Q: What is the target?

A: An Actinomycetota protein of the ribonuclease HI family, or possibly one domain of it. The site spans strands, a loop and a helix.

Q: Here is the target sequence: MRRGTPSSPPAPAGSATTSAAPGTRRGPLSTRVKAKLSTDGGARGNPGPAAYGYVLEAEDGTVLDARGKTIGVATNNVAEYRGLIEGLRKAVDLGVDELEVVSDSELIVRQMTGEYKVKNEALRALKEEAEDLADRLPKVAYTSVRREHNELADKLVNEALDAA

And the starting minibinder, 89 residues long: SAEEENRKYKKLARQLLSFFEEEVSKEKITEDERKLVEMARKAVDKFLGLRVNEESFIELKRKINKIVKGSPKLSFLFKVAQARLFQLQ

Backbone model:
């Protein structure tokens, strides 16, 4: 019998399949860090004034980091990818070992899992940047959720846009 | 230094409680929820009486999350307060 059991599907495309990176920080957090990254992005107009938001939470709901920030004029999907990228970057910096990424954009989730091809060149570049970051994490999974289950990330987006 | 870290995290804990209580003040809460806010305040008061660092601050946030877990409203407001703290940095 081959290692990796043939009856179990391999990790889907777009998921992190790499082992833990050497030098990953495990500082004052727990010995093994499991976290949830909620991401959102939006524009007022499409394109229009845009912002991203993310919330990185430990298993127990403790916020490890959170941010909302304007990015100038962009489309909704560009803003969504910026939130994903910046959230992934923070998860890498904090040495997260297992990350669940949640987004209310089914499109972004399916693009990251490899279910959808990305034909738009600008979005493809952003997807590649997100994948490079995700590959630095030992374990990453992507889940789409309803908007009402992504409330804090959405609030950060709207607050950033309102303050601009 | 350990003294700078102690001062830093006590300042952050006071600010976190201030943000939380500000967010709560905007809402109608039940008597049971008021008791949970009082428990969160007591947890911060105890923290301020100790020698603290980043690890103990993370544990304070975990303790308050456990305190407010039974109230979806308070849990959300405490997450908002935590997010506000990160926006200052």

How do they meet?

A: The binder's third helix lies against target Asp60, Thr62 and Val63. Its fourth reaches target residues from Glu57 to Asp65, plus the target helix at Glu151, Leu152 and Lys155. All structures and outcomes here are computed, with no experiment behind them. Each trial makes one swap in the template, the best binder so far.

Q: Would phenylalanine 76 to tyrosine raise or lower binding?

A: Raise it, the prediction says, so this becomes the template. Both rings lie against target Glu151 and Leu152. The hydroxyl may suit that partly polar surface, but the contacts don't explain the gain.

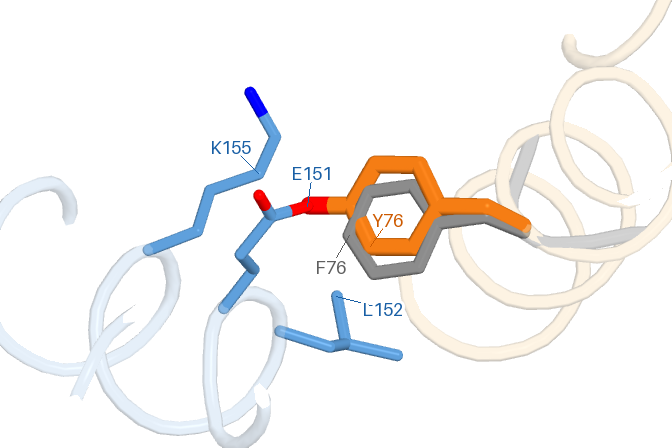
Phenylalanine 76 (gray) to tyrosine (orange), with the old binder overlaid on the new pose and target Glu151, Leu152 and Lys155 in blue. Throughout, dashed lines are the polar contacts of just the one model drawn; only those that persist from model to model count as bonds in the text.

Q: What happens with glutamine 82 to arginine?

A: Predicted binding gets much weaker. Glutamine, on the fourth helix, hydrogen-bonds to the backbone of target Val63. Arginine may fit poorly there, but the variant has no reliable modelled placement to inspect.

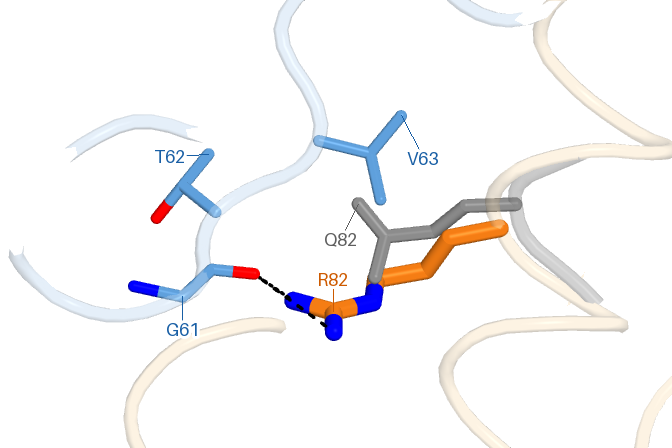
Glutamine 82 to arginine, with target Gly61, Thr62 and Val63.

Q: Is serine 1 to glutamate neutral?

A: Yes, it's predicted to be, so the template stays. Neither residue keeps hold of the target from this end of the chain.

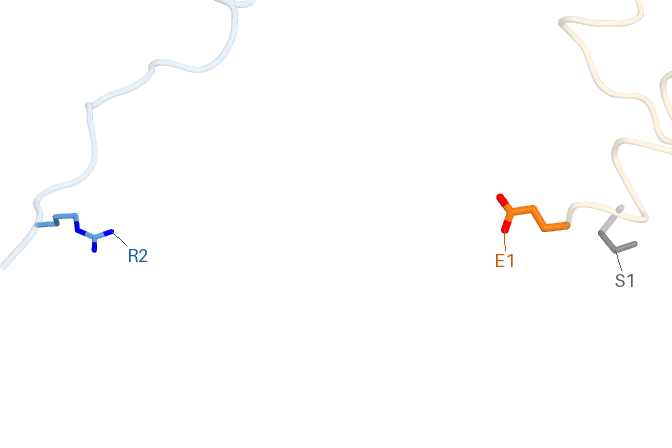
Serine 1 to glutamate, with target Arg2.

Q: Does valine 80 to methionine hurt?

A: Yes, it hurts modelled binding. Valine, on the fourth helix, only grazes target Leu152 and Lys155, while methionine rests against both. Binder Lys79 also trades target Gly61 for Leu152, so the added bulk may disturb its neighbour.

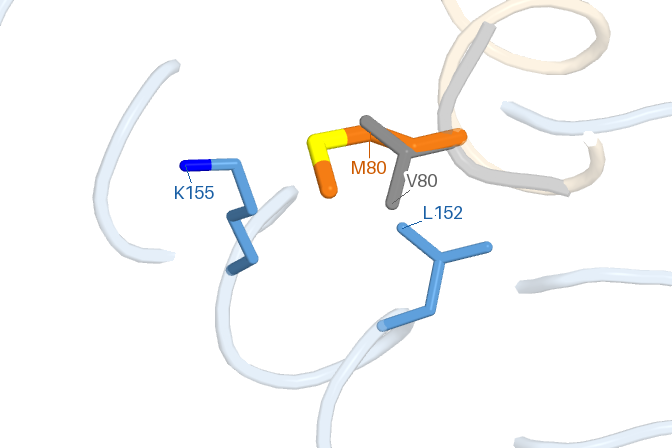
Valine 80 to methionine, with target Leu152 and Lys155.

Q: Does the serine 1 to threonine variant lose affinity?

A: No, predicted affinity is about the same, and serine stays. Threonine likewise makes no lasting contact.

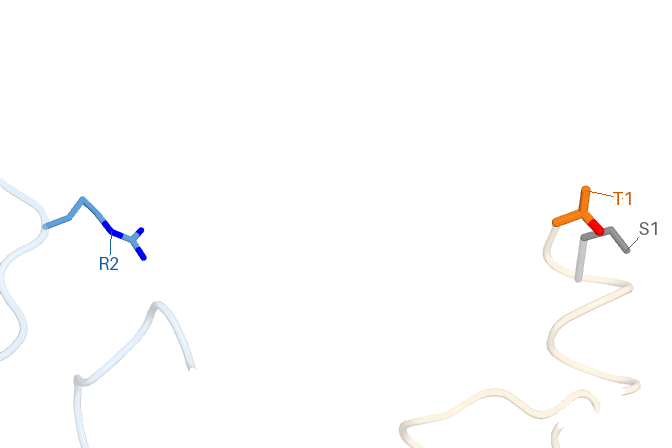
Serine 1 to threonine, with target Arg2.

Q: Does alanine 83 to leucine improve binding, or is it a liability?

A: It's a predicted liability. Alanine, on the fourth helix, touches target Leu152. Leucine also reaches target Val55, Val63, Ala66 and Leu156, but binder Lys79 shifts from target Val63 to Leu152. Crowding may outweigh the added hydrophobic contact.

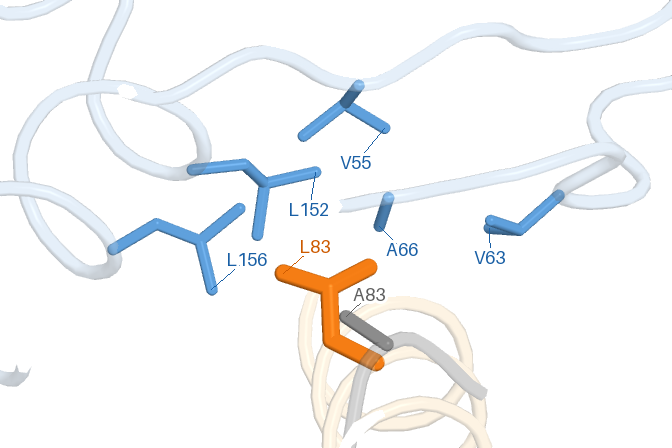
Alanine 83 to leucine, with target Val55, Val63, Ala66, Leu152 and Leu156.

Q: Would lysine 79 to leucine raise or lower binding?

A: It's expected to lower it sharply. Leucine still touches target Glu57 and Val63 but cannot form lysine's salt bridge to Glu57, probably the main cost. Binder Asn65 also loses its hydrogen bond to target Thr62.

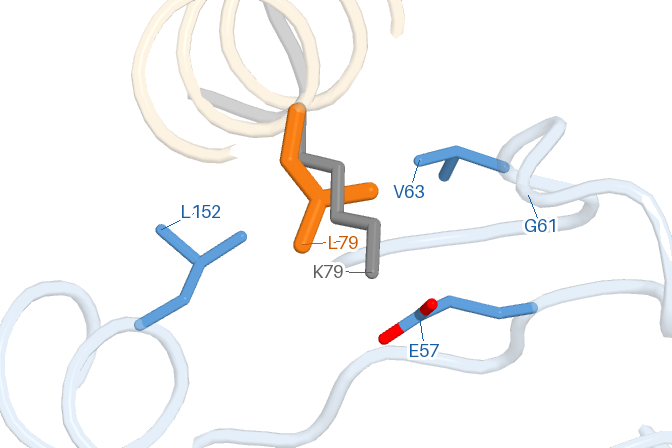
Lysine 79 to leucine, with target Glu57, Gly61, Val63 and Leu152.

Q: What happens if we go with glutamate 5 to glycine?

A: Predicted binding hardly changes, so glutamate stays. Glycine can loosen a helix, but this first-helix position has no steady contact either way.

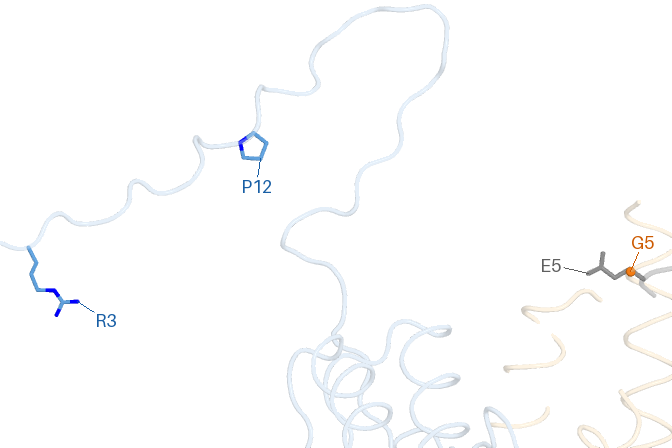
Glutamate 5 to glycine, with target Arg3 and Pro12.

Q: Is asparagine 65 to arginine a neutral swap?

A: No, it's predicted to be highly detrimental. Asparagine, on the third helix, hydrogen-bonds to target Thr62. Arginine bonds to the backbone of target Asp60 instead, while binder Lys61 and Lys79 lose contact with target Thr62 and Gly61, respectively. Its length may unsettle the fit around this loop.

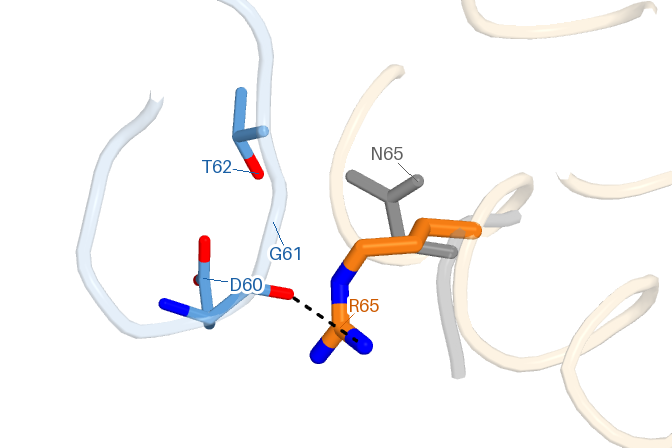
Asparagine 65 to arginine, with target Asp60, Gly61 and Thr62.

Q: Does tyrosine 76 to leucine hurt?

A: Yes, computed binding suffers badly. Tyrosine covers target Glu151 and Leu152, whereas leucine merely brushes Glu151. Hydrophobicity apparently cannot replace the ring's reach and flat face.

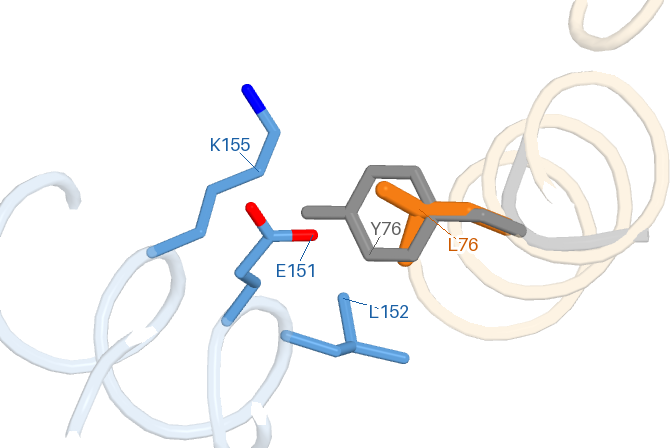
Tyrosine 76 to leucine, with target Glu151, Leu152 and Lys155.

Q: Does the isoleucine 58 to methionine variant lose affinity?

A: No, it gains predicted affinity and becomes the template, keeping Tyr76. Isoleucine, on the third helix, makes no lasting contact, while methionine lightly touches target Thr62 and Leu64. Its longer, flexible chain may help, though such faint contact is thin evidence.

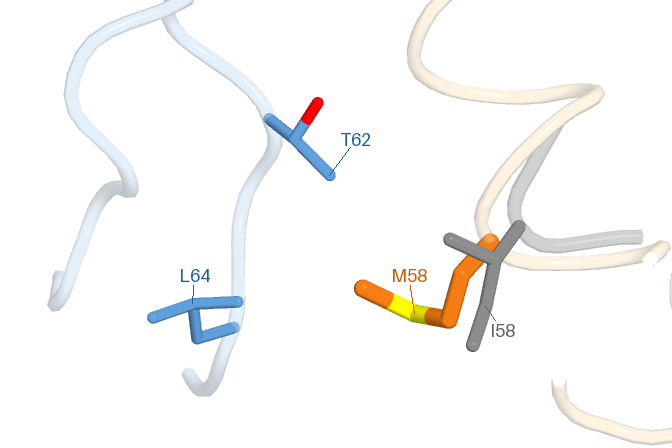
Isoleucine 58 to methionine, with target Thr62 and Leu64.

Q: Is glutamine 82 to tyrosine an improvement or a liability?

A: A large predicted liability. Tyrosine still touches target Val63, but both position 82 and binder Lys61 lose their hydrogen bonds to its backbone. New contacts appear elsewhere, suggesting the ring pushes the binder into a poorer fit.

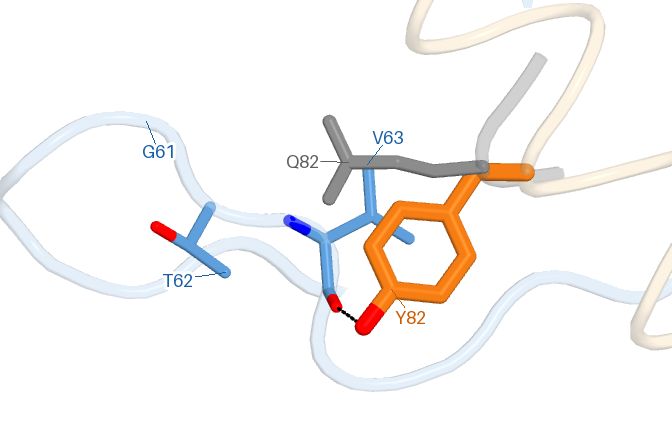
Glutamine 82 to tyrosine, with target Gly61, Thr62 and Val63.

Q: On this template, would lysine 79 to leucine raise or lower binding?

A: Lower it greatly, by prediction. The salt bridge to target Glu57 disappears again, as does binder Asn65's hydrogen bond to target Thr62. Leucine now touches only target Glu57, whose charge it cannot complement.

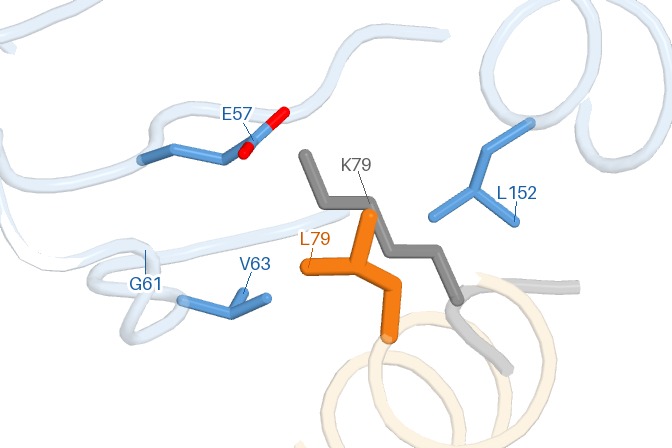
Lysine 79 to leucine, with target Glu57, Gly61, Val63 and Leu152.

Q: What happens with glutamine 82 to methionine?

A: Modelled binding is roughly unchanged, so glutamine stays. As with tyrosine, the hydrogen bonds from binder positions 82 and 61 to target Val63 vanish, yet methionine settles against target Thr62 and Val63. Fit may therefore matter more here than those bonds.

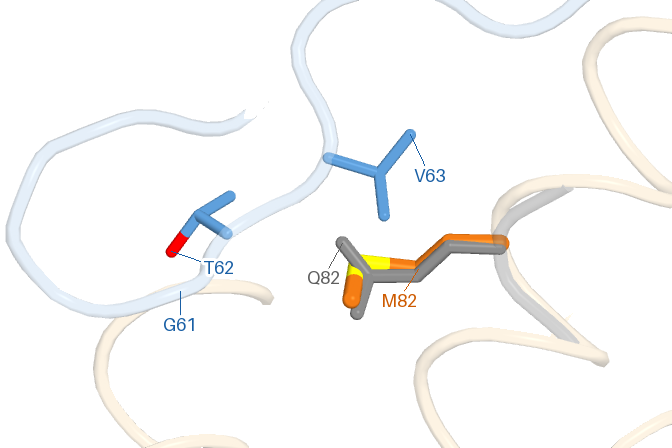
Glutamine 82 to methionine, with target Gly61, Thr62 and Val63.

Q: Is glutamine 87 to tyrosine neutral?

A: No, it's detrimental to predicted binding. Glutamine, late in the fourth helix, skims target Ala66, Arg67, Gly68 and Leu156. Tyrosine presses on the first two, but binder Ala83 leaves target Leu152 and binder Lys79 shifts, so the ring may unseat the helix.

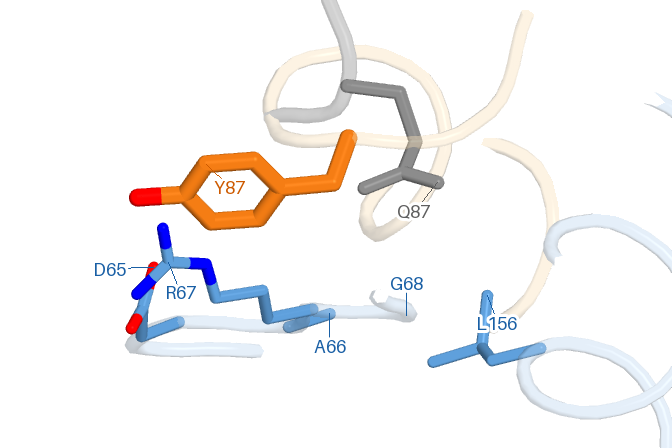
Glutamine 87 to tyrosine, with target Ala66, Arg67, Gly68 and Leu156.

Q: Does tyrosine 76 to valine hurt?

A: Yes, predicted binding falls steeply. Valine loses the ring's contacts with target Glu151 and Leu152, probably because it is too short.

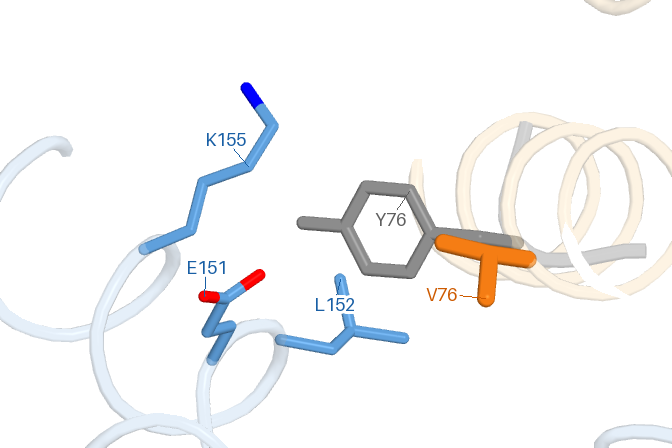
Tyrosine 76 to valine, with target Glu151, Leu152 and Lys155.

Q: Does the lysine 61 to alanine variant lose affinity?

A: No, computed affinity is essentially preserved, and the template stays. Lysine lies against target Thr62 and hydrogen-bonds to the backbone of target Val63, while alanine just grazes Thr62. Those third-helix contacts appear dispensable.

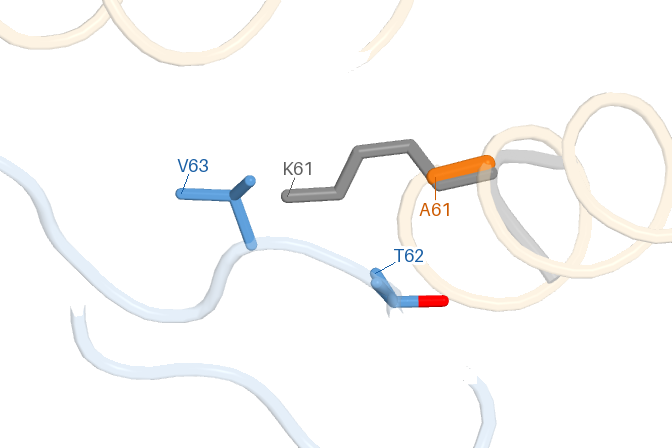
Lysine 61 to alanine, with target Thr62 and Val63.

Q: Does asparagine 65 to threonine improve binding, or is it a liability?

A: It improves predicted binding and joins the template. Threonine keeps the hydrogen bond to target Thr62 and adds contact with target Gly61, while binder Arg62 moves from target Asp60 to Thr62. A compact polar side chain seems to suit this loop.

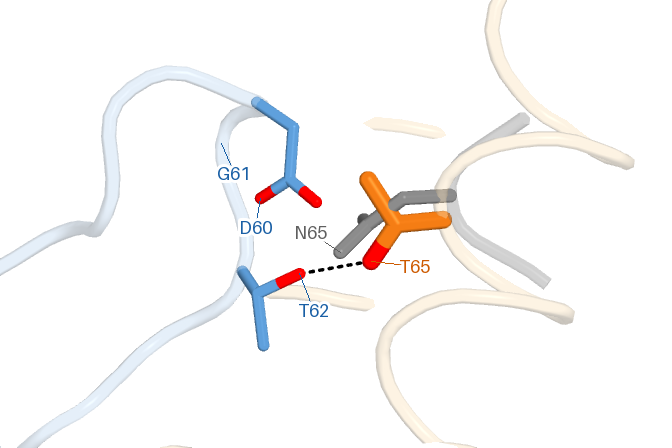
Asparagine 65 to threonine, with target Asp60, Gly61 and Thr62.

Q: Which design ranks best overall?

A: The one carrying Met58, Thr65 and Tyr76. It ranks far above the start, and its interface is predicted with confidence.

Its sequence is: SAEEENRKYKKLARQLLSFFEEEVSKEKITEDERKLVEMARKAVDKFLGLRVNEESFMELKRKITKIVKGSPKLSYLFKVAQARLFQLQ

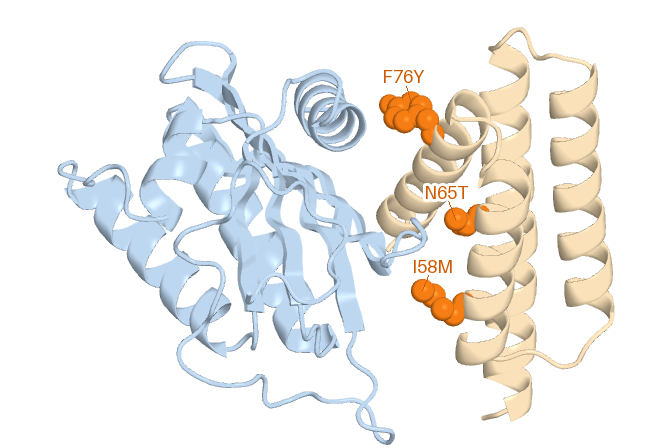
The final complex, with the target pale blue, the binder pale orange and side chains that differ from the start as orange spheres.

Q: What does this target want from a binder?

A: On the binder's fourth helix, the predictions favor an aromatic ring at 76, preferably tyrosine, against target Glu151 and Leu152, and lysine at 79 to pair with target Glu57. Position 82 suits a flexible, uncharged side chain, glutamine or methionine, beside target Val63. Binder Phe86 lies across target Val63 to Asp65, though no trial tests it.

On the third helix, they favor threonine at 65, bonded to target Thr62, and methionine at 58. The swaps tried at binder positions 1, 5 and 61 matter little.

They weigh most heavily against leucine or valine at 76, leucine at 79, arginine at 65, and arginine or tyrosine at 82. They also disfavor the larger side chains tried at 80, 83 and 87, even though each packs more fully against the target.